# Side-chain swaps in a minibinder for a Bacillus phage ABA sandwich domain-containing protein

The target is a phage ABA sandwich domain-containing protein from Bacillus.

Target sequence: MGFDWIKITNAEKDQLIAHKILLFDCFNTEEGSQWYQSHYNMGHWHYSSDIKSAIDLINRLSSKNIITEIKVIKTNSFLCRMFHKTLNKKTNFHESHSLPMAICVATLTYFETEITNKKRA

Starting binder sequence: NEEIELPLDGRKSLDTFLDLLEFFFENYEPDEDSPSPSEGDDLTMKIDGGKATFTVSKEVIKEAKKESGEDIDDPTALLVRVFELFHRRFRRRQ

Predicted starting complex, target first:
């Protein structure tokens, strides 16, 4: 399994997806920060808890040729993995009691190297 | 296992289908005394921008058709009955 996503909070997972994967600008949403109009609608992300947000994530990944595979095997047991249409890159299945969370963890795992490594020029 | 393909013409169809999945599987209270479906009762979905492919065991398909009492030819109607079957199995009480 590589990196242990259980060690970070749901809000941290959501922010990693927005900031490091979808490349949204992530400004402080509260008083004391300068707000730019293009960013004030990005104050709350709920990829790990809201199915409609998770669907938006899937759609954005699909435009990057990343296919989402979901398996439902038992009550409250959702498996999710992601793989690229043409490249040899795929994750193992990740299980969660929540479909949005399974999608979120699979996404984080697919981009694990990009998230956990320092960026290079 | 059998594959059921639904062409998803746009994001509205995909959104609707994932909402249905969430409704059936996240809002269900587990029946702790009833055995869960065994291996082979899996529902798998692949989403590739424009279609969803569902893989379901032959046994689940047969049971869904039997419980409806009719032949079901429409793939969407069949999937709804499959989801209802999973929902009933998970709602079974002691």
């Amino acid at each position: 399994m590589g990196f242990d996503w259980i060690k970070i909070t749901n809000a941290e997972k959501d922010q990693l997806i927005a900031h490091k994967i979808l490349l949204f600008d992530c400004f402080n949403t509260e008083e004391g920060s300068q707000w730019y109009q293009s960013h004030y609608n990005m104050g709350h992300w709920h990829y790990s808890s809201d199915i409609k947000s998770a669907i938006d994530l899937i759609n954005r990944l699909s435009s990057k040729n990343i296919i989402t595979e979901i398996k439902v095997i038992k009550t409250n047991s959702f498996l999710c993995r992601m793989f690229h249409k043409t490249l040899n890159k795929k994750t193992n299945f990740h299980e969660s009691h929540s479909l949005p969370m399974a999608i979120c963890v699979a996404t984080l795992t697919y981009f694990e190297t990009e998230i956990t490594n320092k960026k290079r020029a | 296992n059998e594959e059921i393909e639904l062409p998803l013409d746009g994001r509205k169809s995909l959104d609707t289908f994932l909402d249905l999945l969430e409704f059936f599987f996240e809002n269900y209270e587990p029946d702790e005394d009833s055995p869960s479906p065994s291996e082979g009762d899996d529902l798998t979905m692949k989403i590739d921008g424009g279609k969803a492919t569902f893989t379901v065991s032959k046994e689940v398909i047969k049971e869904a058709k039997k419980e409806s009492g009719e032949d079901i030819d429409d793939p969407t109607a069949l999937l709804v009955r499959v989801f209802e079957l999973f929902h009933r199995r998970f709602r079974r009480r002691q």

All structures and binding effects here are computed rather than measured, and may be mistaken.

## Step 1. S36Y

S36Y leaves predicted binding about level, so the starting design remains the incumbent. Ser36, in a binder loop, only grazes target Lys74, and the larger tyrosine finds no lasting partner. Binder Phe90 also loses touch with target Lys74 and Thr75, at no evident cost.

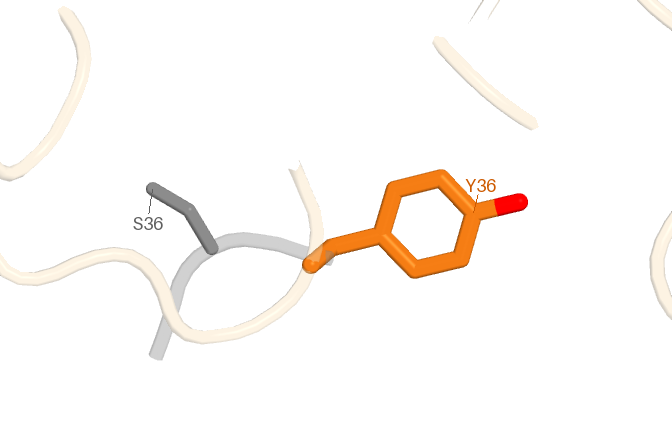
S36Y, overlaid on the new pose, with the old side chain gray and the new one orange; target residues, blue in these close-ups, are too distant to appear. Here and below, any dashes link polar atoms that lie close in one sampled model; some don't hold up in repeat predictions, and the text doesn't count them.

## Step 2. L43Y

L43Y is predicted to weaken binding and is dropped. Leu43, on the binder's second strand, forms a backbone hydrogen bond with target Val72. With tyrosine, the complex cannot be modelled reliably. The bulky, polar-tipped ring may fit poorly beside the paired strands.

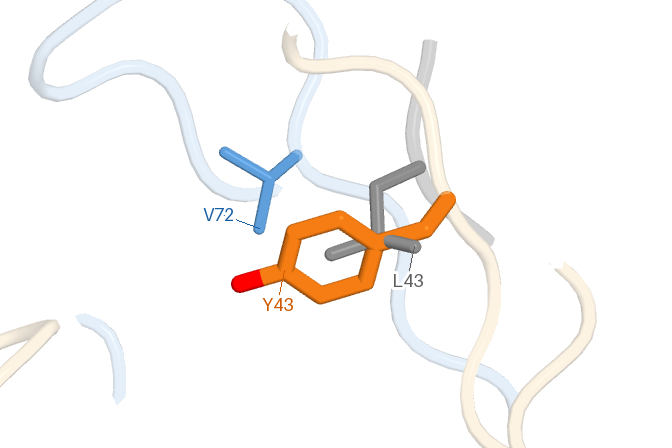
L43Y with target Val72.

## Step 3. D15H/E22Q/F90E

D15H/E22Q/F90E scores about the same as the incumbent, which stays. In the binder's first helix, His15 rests on target Ile55 as aspartate did, while Gln22 only brushes the Ile51 that glutamate lay against. In its third helix, Glu90 retains little of phenylalanine's contact with target Lys74 and Thr75. These loosened contacts seem to matter little, unless the swaps offset one another.

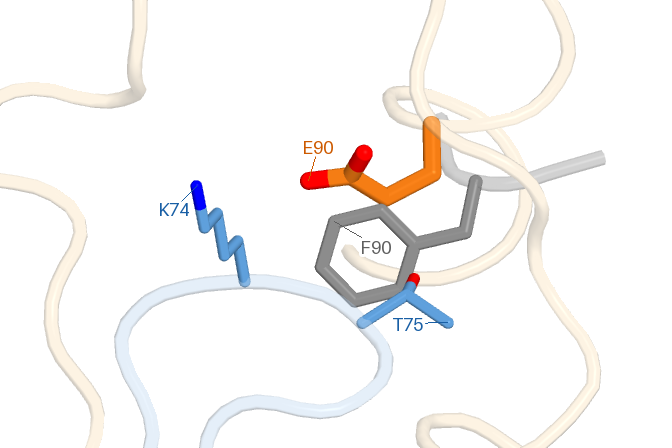
F90E with target Lys74 and Thr75.

## Step 4. G49S

G49S brings no clear predicted change and is not kept. This binder loop position retains its backbone hydrogen bond to target Ser62, and serine adds one to target Lys85, while binder Phe90 leaves target Thr75. An exposed hydrogen bond may earn little because water competes for both partners.

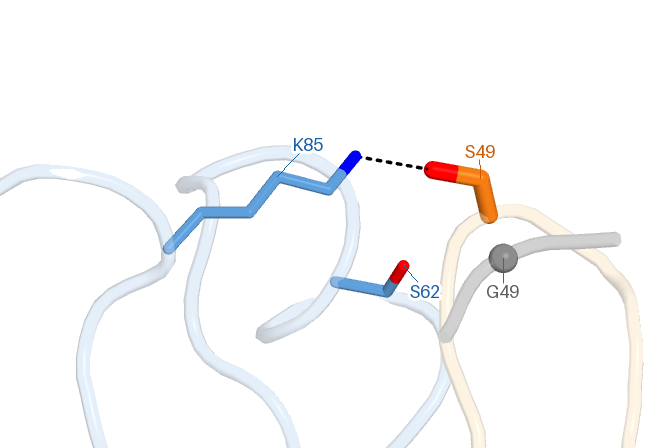
G49S with target Ser62 and Lys85.

## Step 5. L18R/L21M/H87L

L18R/L21M/H87L is a predicted gain and becomes the incumbent. In the binder's first helix, Leu18 touched only target Ile55. Arginine keeps that contact, lies along Lys52 and forms a salt bridge with Asp56, its long stem and charged tip suiting a hydrophobic patch with a charged rim. Binder Met21 settles against target Ile55, whereas leucine merely skimmed Leu99. Position 87 has no persistent contact either way.

Binder Tyr28 also gains contacts with target Val72 and Phe78 and a hydrogen bond to the Lys74 backbone, while binder Asp48 loses its salt bridge to target Lys85. Better coverage around Ile55 is a plausible cause, but no swap is tested alone.

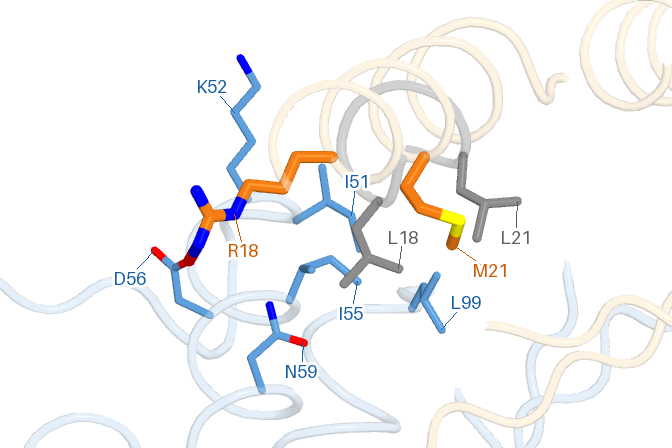
L18R/L21M, overlaid on the new pose, with target Ile51, Lys52, Ile55, Asp56, Asn59 and Leu99.

## Step 6. T44V

With T44V the modelled interaction is essentially unchanged, and the incumbent stands. On the binder's second strand, threonine touches target Lys71, and the similarly shaped valine touches Glu69 as well. The salt bridge from binder Asp48 to target Lys85 returns. The threonine hydroxyl appears dispensable.

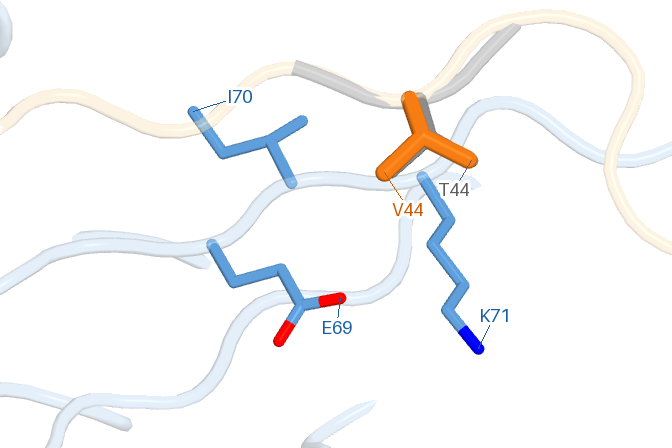
T44V with target Glu69, Ile70 and Lys71.

## Step 7. F25L/Y28F/K46Q/I47W

F25L/Y28F/K46Q/I47W is inferior by the score and is discarded. In the binder's first helix, Leu25 keeps target Phe78 and Leu99 and gains Ile51, but gives up Ser98 and Pro100. In the following loop, Phe28 retains only target Phe78, losing tyrosine's other contacts and its hydrogen bonds to the Lys74 and Thr75 backbone.

On the binder's second strand, Gln46 loses target Glu69, while Trp47 reaches beyond target Ile58 to Ile55 and Asn59. The extra reach may not repay the losses around position 28, though the effects cannot be separated.

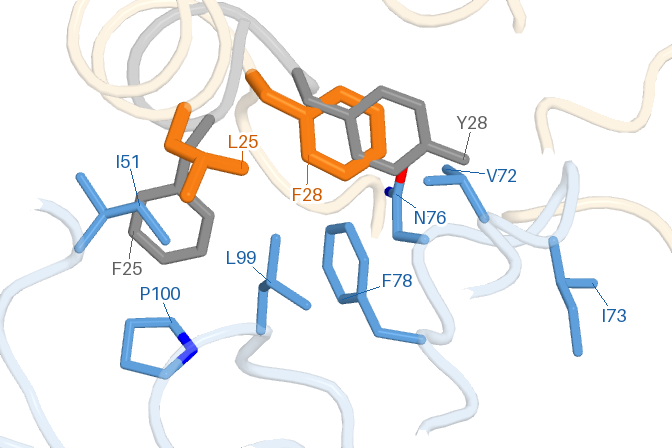
F25L/Y28F with target Ile51, Val72, Ile73, Asn76, Phe78, Leu99 and Pro100.

## Step 8. L14F

L14F is expected to be a stronger binder and takes over as the incumbent. Leu14, in the binder's first helix, touched target Asn59, and phenylalanine spans both Asn59 and Ile55. Elsewhere, binder Asp42 meets target Lys74, while binder Tyr28 loses its hydrogen bond to that residue's backbone. This swap is made alone, and the benefit probably comes from the broad ring burying more of Ile55.

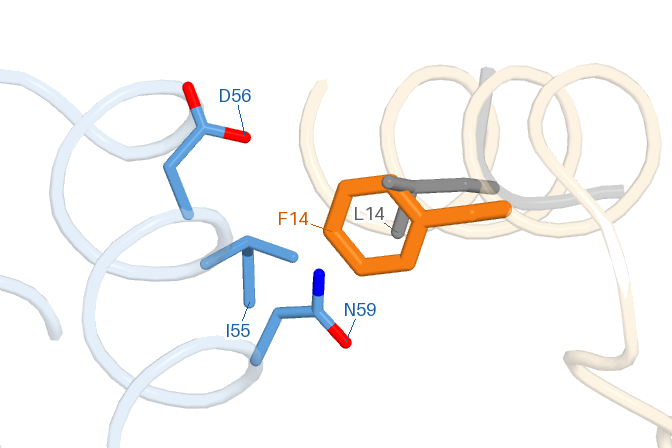
L14F with target Ile55, Asp56 and Asn59.

## Step 9. E22D/D33G/K46I/F90Y

E22D/D33G/K46I/F90Y is superior by the score, and all four swaps are carried forward. In the binder's first helix, the shorter Asp22 still touches target Lys52 but loses the salt bridge to it and the contact with Ile51. Binder Ile46 lies against target Glu69 as lysine did. Loop position 33 stays clear of the target, and binder Tyr90 and Asp42 both lose contact with target Lys74.

The contacts do not explain the gain. Isoleucine favors strand conformations and might steady the binder's pairing strand, but that is conjecture.

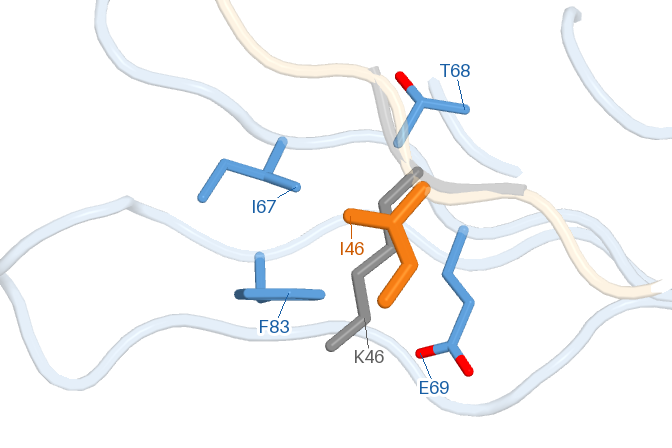
K46I with target Ile67, Thr68, Glu69 and Phe83.

## Step 10. F17K

F17K causes a large predicted loss and is rejected. Phe17, in the binder's first helix, sits against target Ile55, and the lysine variant yields no dependable docking. Placing a charge where an aromatic ring met a hydrophobic surface probably disrupts the interface, and perhaps the binder's own core.

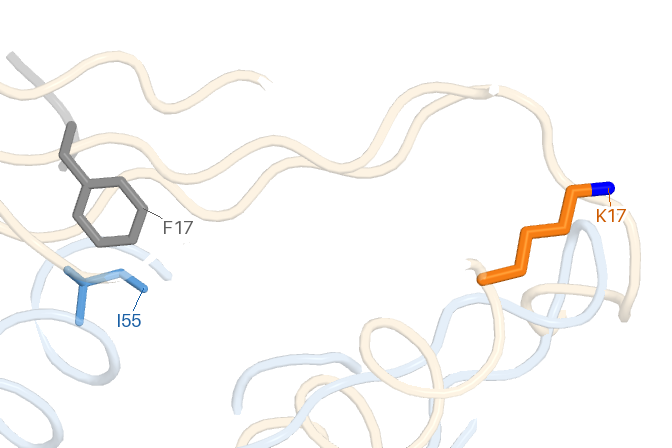
F17K, overlaid on the incumbent's pose, with target Ile55.

## Step 11. F25G/L43R/I47L/D48A

With F25G/L43R/I47L/D48A the modelled interaction gets much weaker, so the incumbent is retained. No trustworthy pose emerges. Glycine removes the binder ring that covered target Ile51, Val72, Phe78 and Leu99, and it also tends to destabilize helices. Arginine brings charge to where binder Leu43 met target Val72. The other swaps alter binder Ile47, against target Ile58, and Asp48, against target Ile67. Lost hydrophobic packing is a likely cause, though it cannot be pinned on one swap.

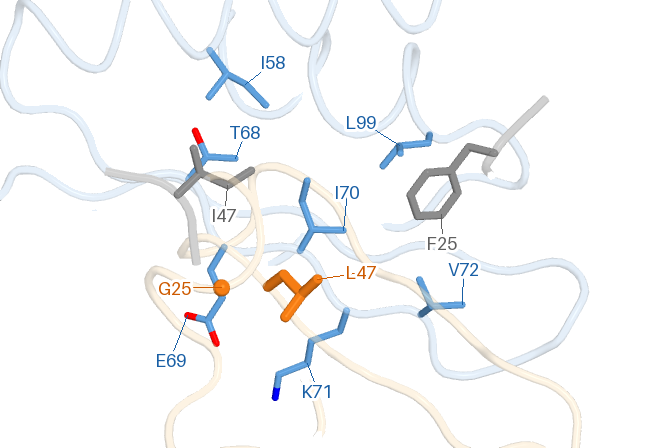
F25G/I47L, overlaid on the incumbent's pose, with target Ile58, Thr68, Glu69, Ile70, Lys71, Val72 and Leu99.

## Step 12. M21I/M45A/I47V/R93V

M21I/M45A/I47V/R93V is predicted to weaken binding sharply and is set aside. The variant's placement is uncertain. In the incumbent, binder Met45 and Ile47 pair through their backbones with target Ile70 and Thr68, while their side chains cover Ile70 and Ile58. Shrinking both could leave a cavity. Binder Met21, against target Ile55, becomes a stiffer, branched residue, and Arg93 had no regular contact to lose.

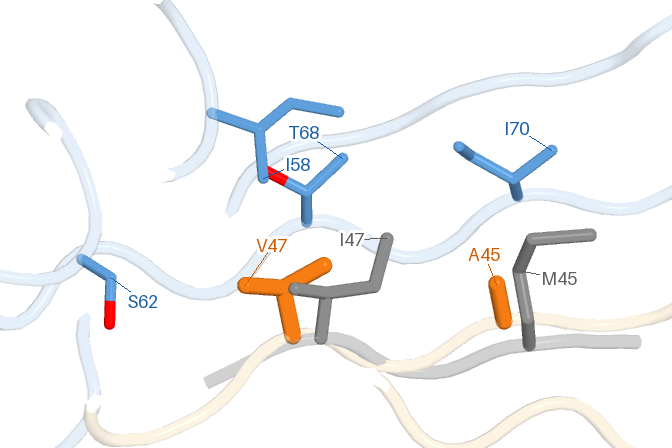
M45A/I47V with target Ile58, Ser62, Thr68 and Ile70.

## Step 13. Y28I/P37H/T44E/I47W

Y28I/P37H/T44E/I47W is expected to be a weaker binder and is not adopted. In the binder's loops, Ile28 keeps target Phe78 but trades Val72 for Thr75, and His37 only grazes the target Lys74 that proline rested on. Binder Glu44 still touches target Lys71 but places a negative charge near Glu69, which is probably repulsive. Binder Trp47 again adds contacts with target Ile55 and Asn59, and again the design as a whole does not benefit.

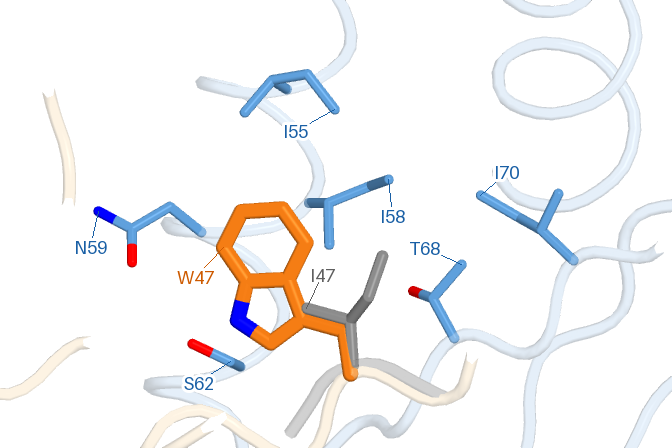
I47W with target Ile55, Ile58, Asn59, Ser62, Thr68 and Ile70.

## Step 14. F54L

F54L is far inferior by the score, and the incumbent holds. Neither residue at this position on the binder's third strand makes lasting contact with the target. Binder Gly49 gains a backbone hydrogen bond to target Ser62, and binder Glu26 leaves target Ile51. These shifts hardly explain so large a loss. Phe54 may instead support the fold that positions the binding helix and strand.

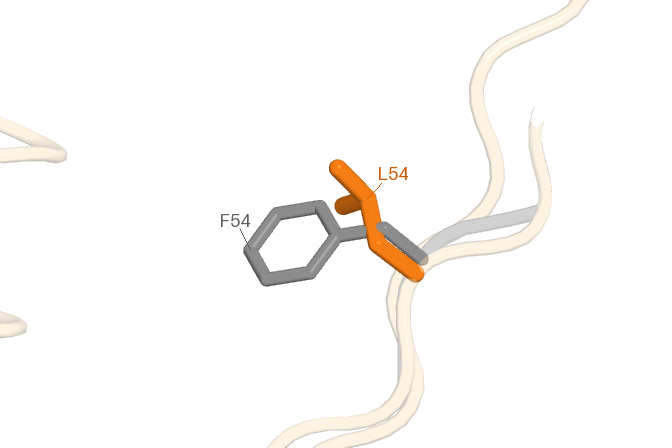
F54L, with no target residue near enough to be shown.

## Step 15. P7K/Y28Q/L43I/T76V

P7K/Y28Q/L43I/T76V gives a predicted loss and is not retained. Binder Gln28 keeps target Phe78, gains Thr75 and hydrogen-bonds to the Asn76 backbone, but leaves Val72. Binder Ile43 preserves the backbone bond to target Val72 without leucine's side-chain contact. Binder positions 7 and 76 stay away from the interface. Poorer coverage of Val72 may be responsible, although binder Phe24 now touches it.

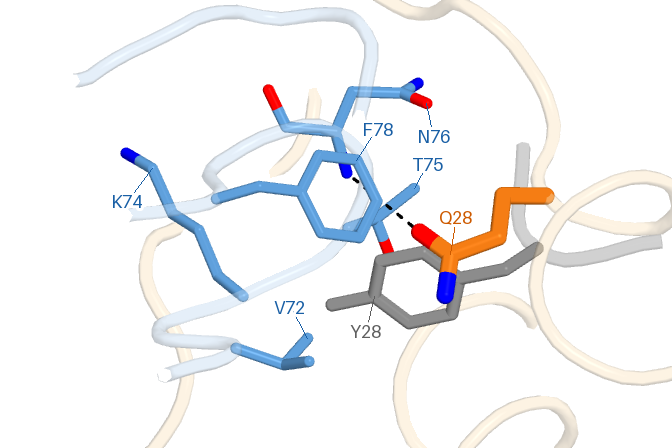
Y28Q with target Val72, Lys74, Thr75, Asn76 and Phe78.

## Step 16. M21E/D22T/F25D/M45L

M21E/D22T/F25D/M45L is expected to be a much weaker binder and is discarded. It has no reliably modelled complex. Acidic groups replace binder Met21, which lay against target Ile55, and Phe25, which covered the hydrophobic patch around target Phe78. Burying these charges would probably be costly. The accompanying swaps affect binder Asp22, beside target Lys52, and Met45, against target Ile70, and their share is unknown.

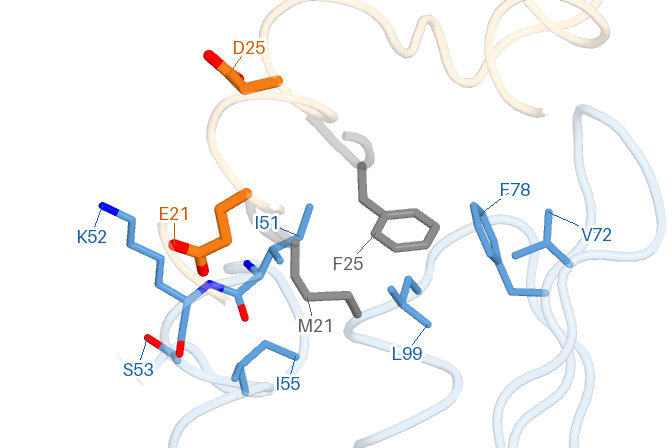
M21E/F25D, overlaid on the incumbent's pose, with target Ile51, Lys52, Ser53, Ile55, Val72, Phe78 and Leu99.

## Step 17. R18Y/L43V/T44E/G49N

R18Y/L43V/T44E/G49N produces a large predicted loss, leaving the incumbent in place. The docking is again unresolved. Tyrosine cannot make binder Arg18's salt bridge to target Asp56, and valine shortens the binder side chain that met target Val72. Binder Glu44 may again crowd the like charge of target Glu69, while Asn49 replaces a flexible loop glycine near target Ser62. Any of these could contribute.

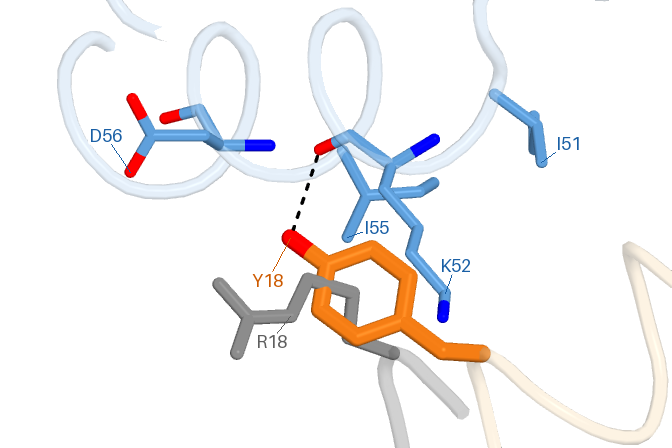
R18Y with target Ile51, Lys52, Ile55 and Asp56.

## Final design and what the target favors

The best design comes from step 9 and carries L14F/L18R/L21M/E22D/D33G/K46I/H87L/F90Y. It is far superior to the start by the score, and its interface is predicted with confidence.

Final binder sequence: NEEIELPLDGRKSFDTFRDLMDFFFENYEPDEGSPSPSEGDDLTMIIDGGKATFTVSKEVIKEAKKESGEDIDDPTALLVRVFELFLRRYRRRQ

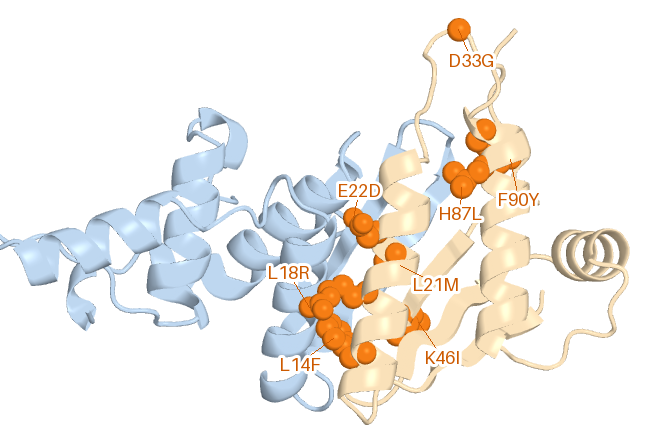
The final complex, with the target pale blue, the binder pale orange and the side chains that differ from the start as orange spheres.

The predictions favor a helix that covers target Ile55 with large hydrophobic side chains, here binder Phe14, Phe17 and Met21. Single swaps support the aromatic rings at 14 and 17. At the charged rim, binder Arg18 pairs with target Asp56 and binder Asp19 with target Lys52. Binder Phe25 and Tyr28 together cover the patch formed by target Ile51, Val72, Phe78 and Leu99. Every variant replacing either scores lower, although always alongside other swaps.

The models also favor a strand whose backbone pairs with target Thr68, Ile70 and Val72. It works best here with binder Leu43, Met45 and Ile47, medium-sized hydrophobic residues that meet target Val72, Ile70 and Ile58. Binder position 44 accepts threonine or valine, while the swaps tried at 36, 49 and 90 suggest some freedom at the periphery.

The predictions argue against charges at binder positions 17, 21 and 25, tyrosine at 43, and shrinking Phe54, even though it lies off the interface. More tentatively, they disfavor an acid at 44 and either larger or smaller residues at 47. Extra contacts alone do not ensure a predicted gain.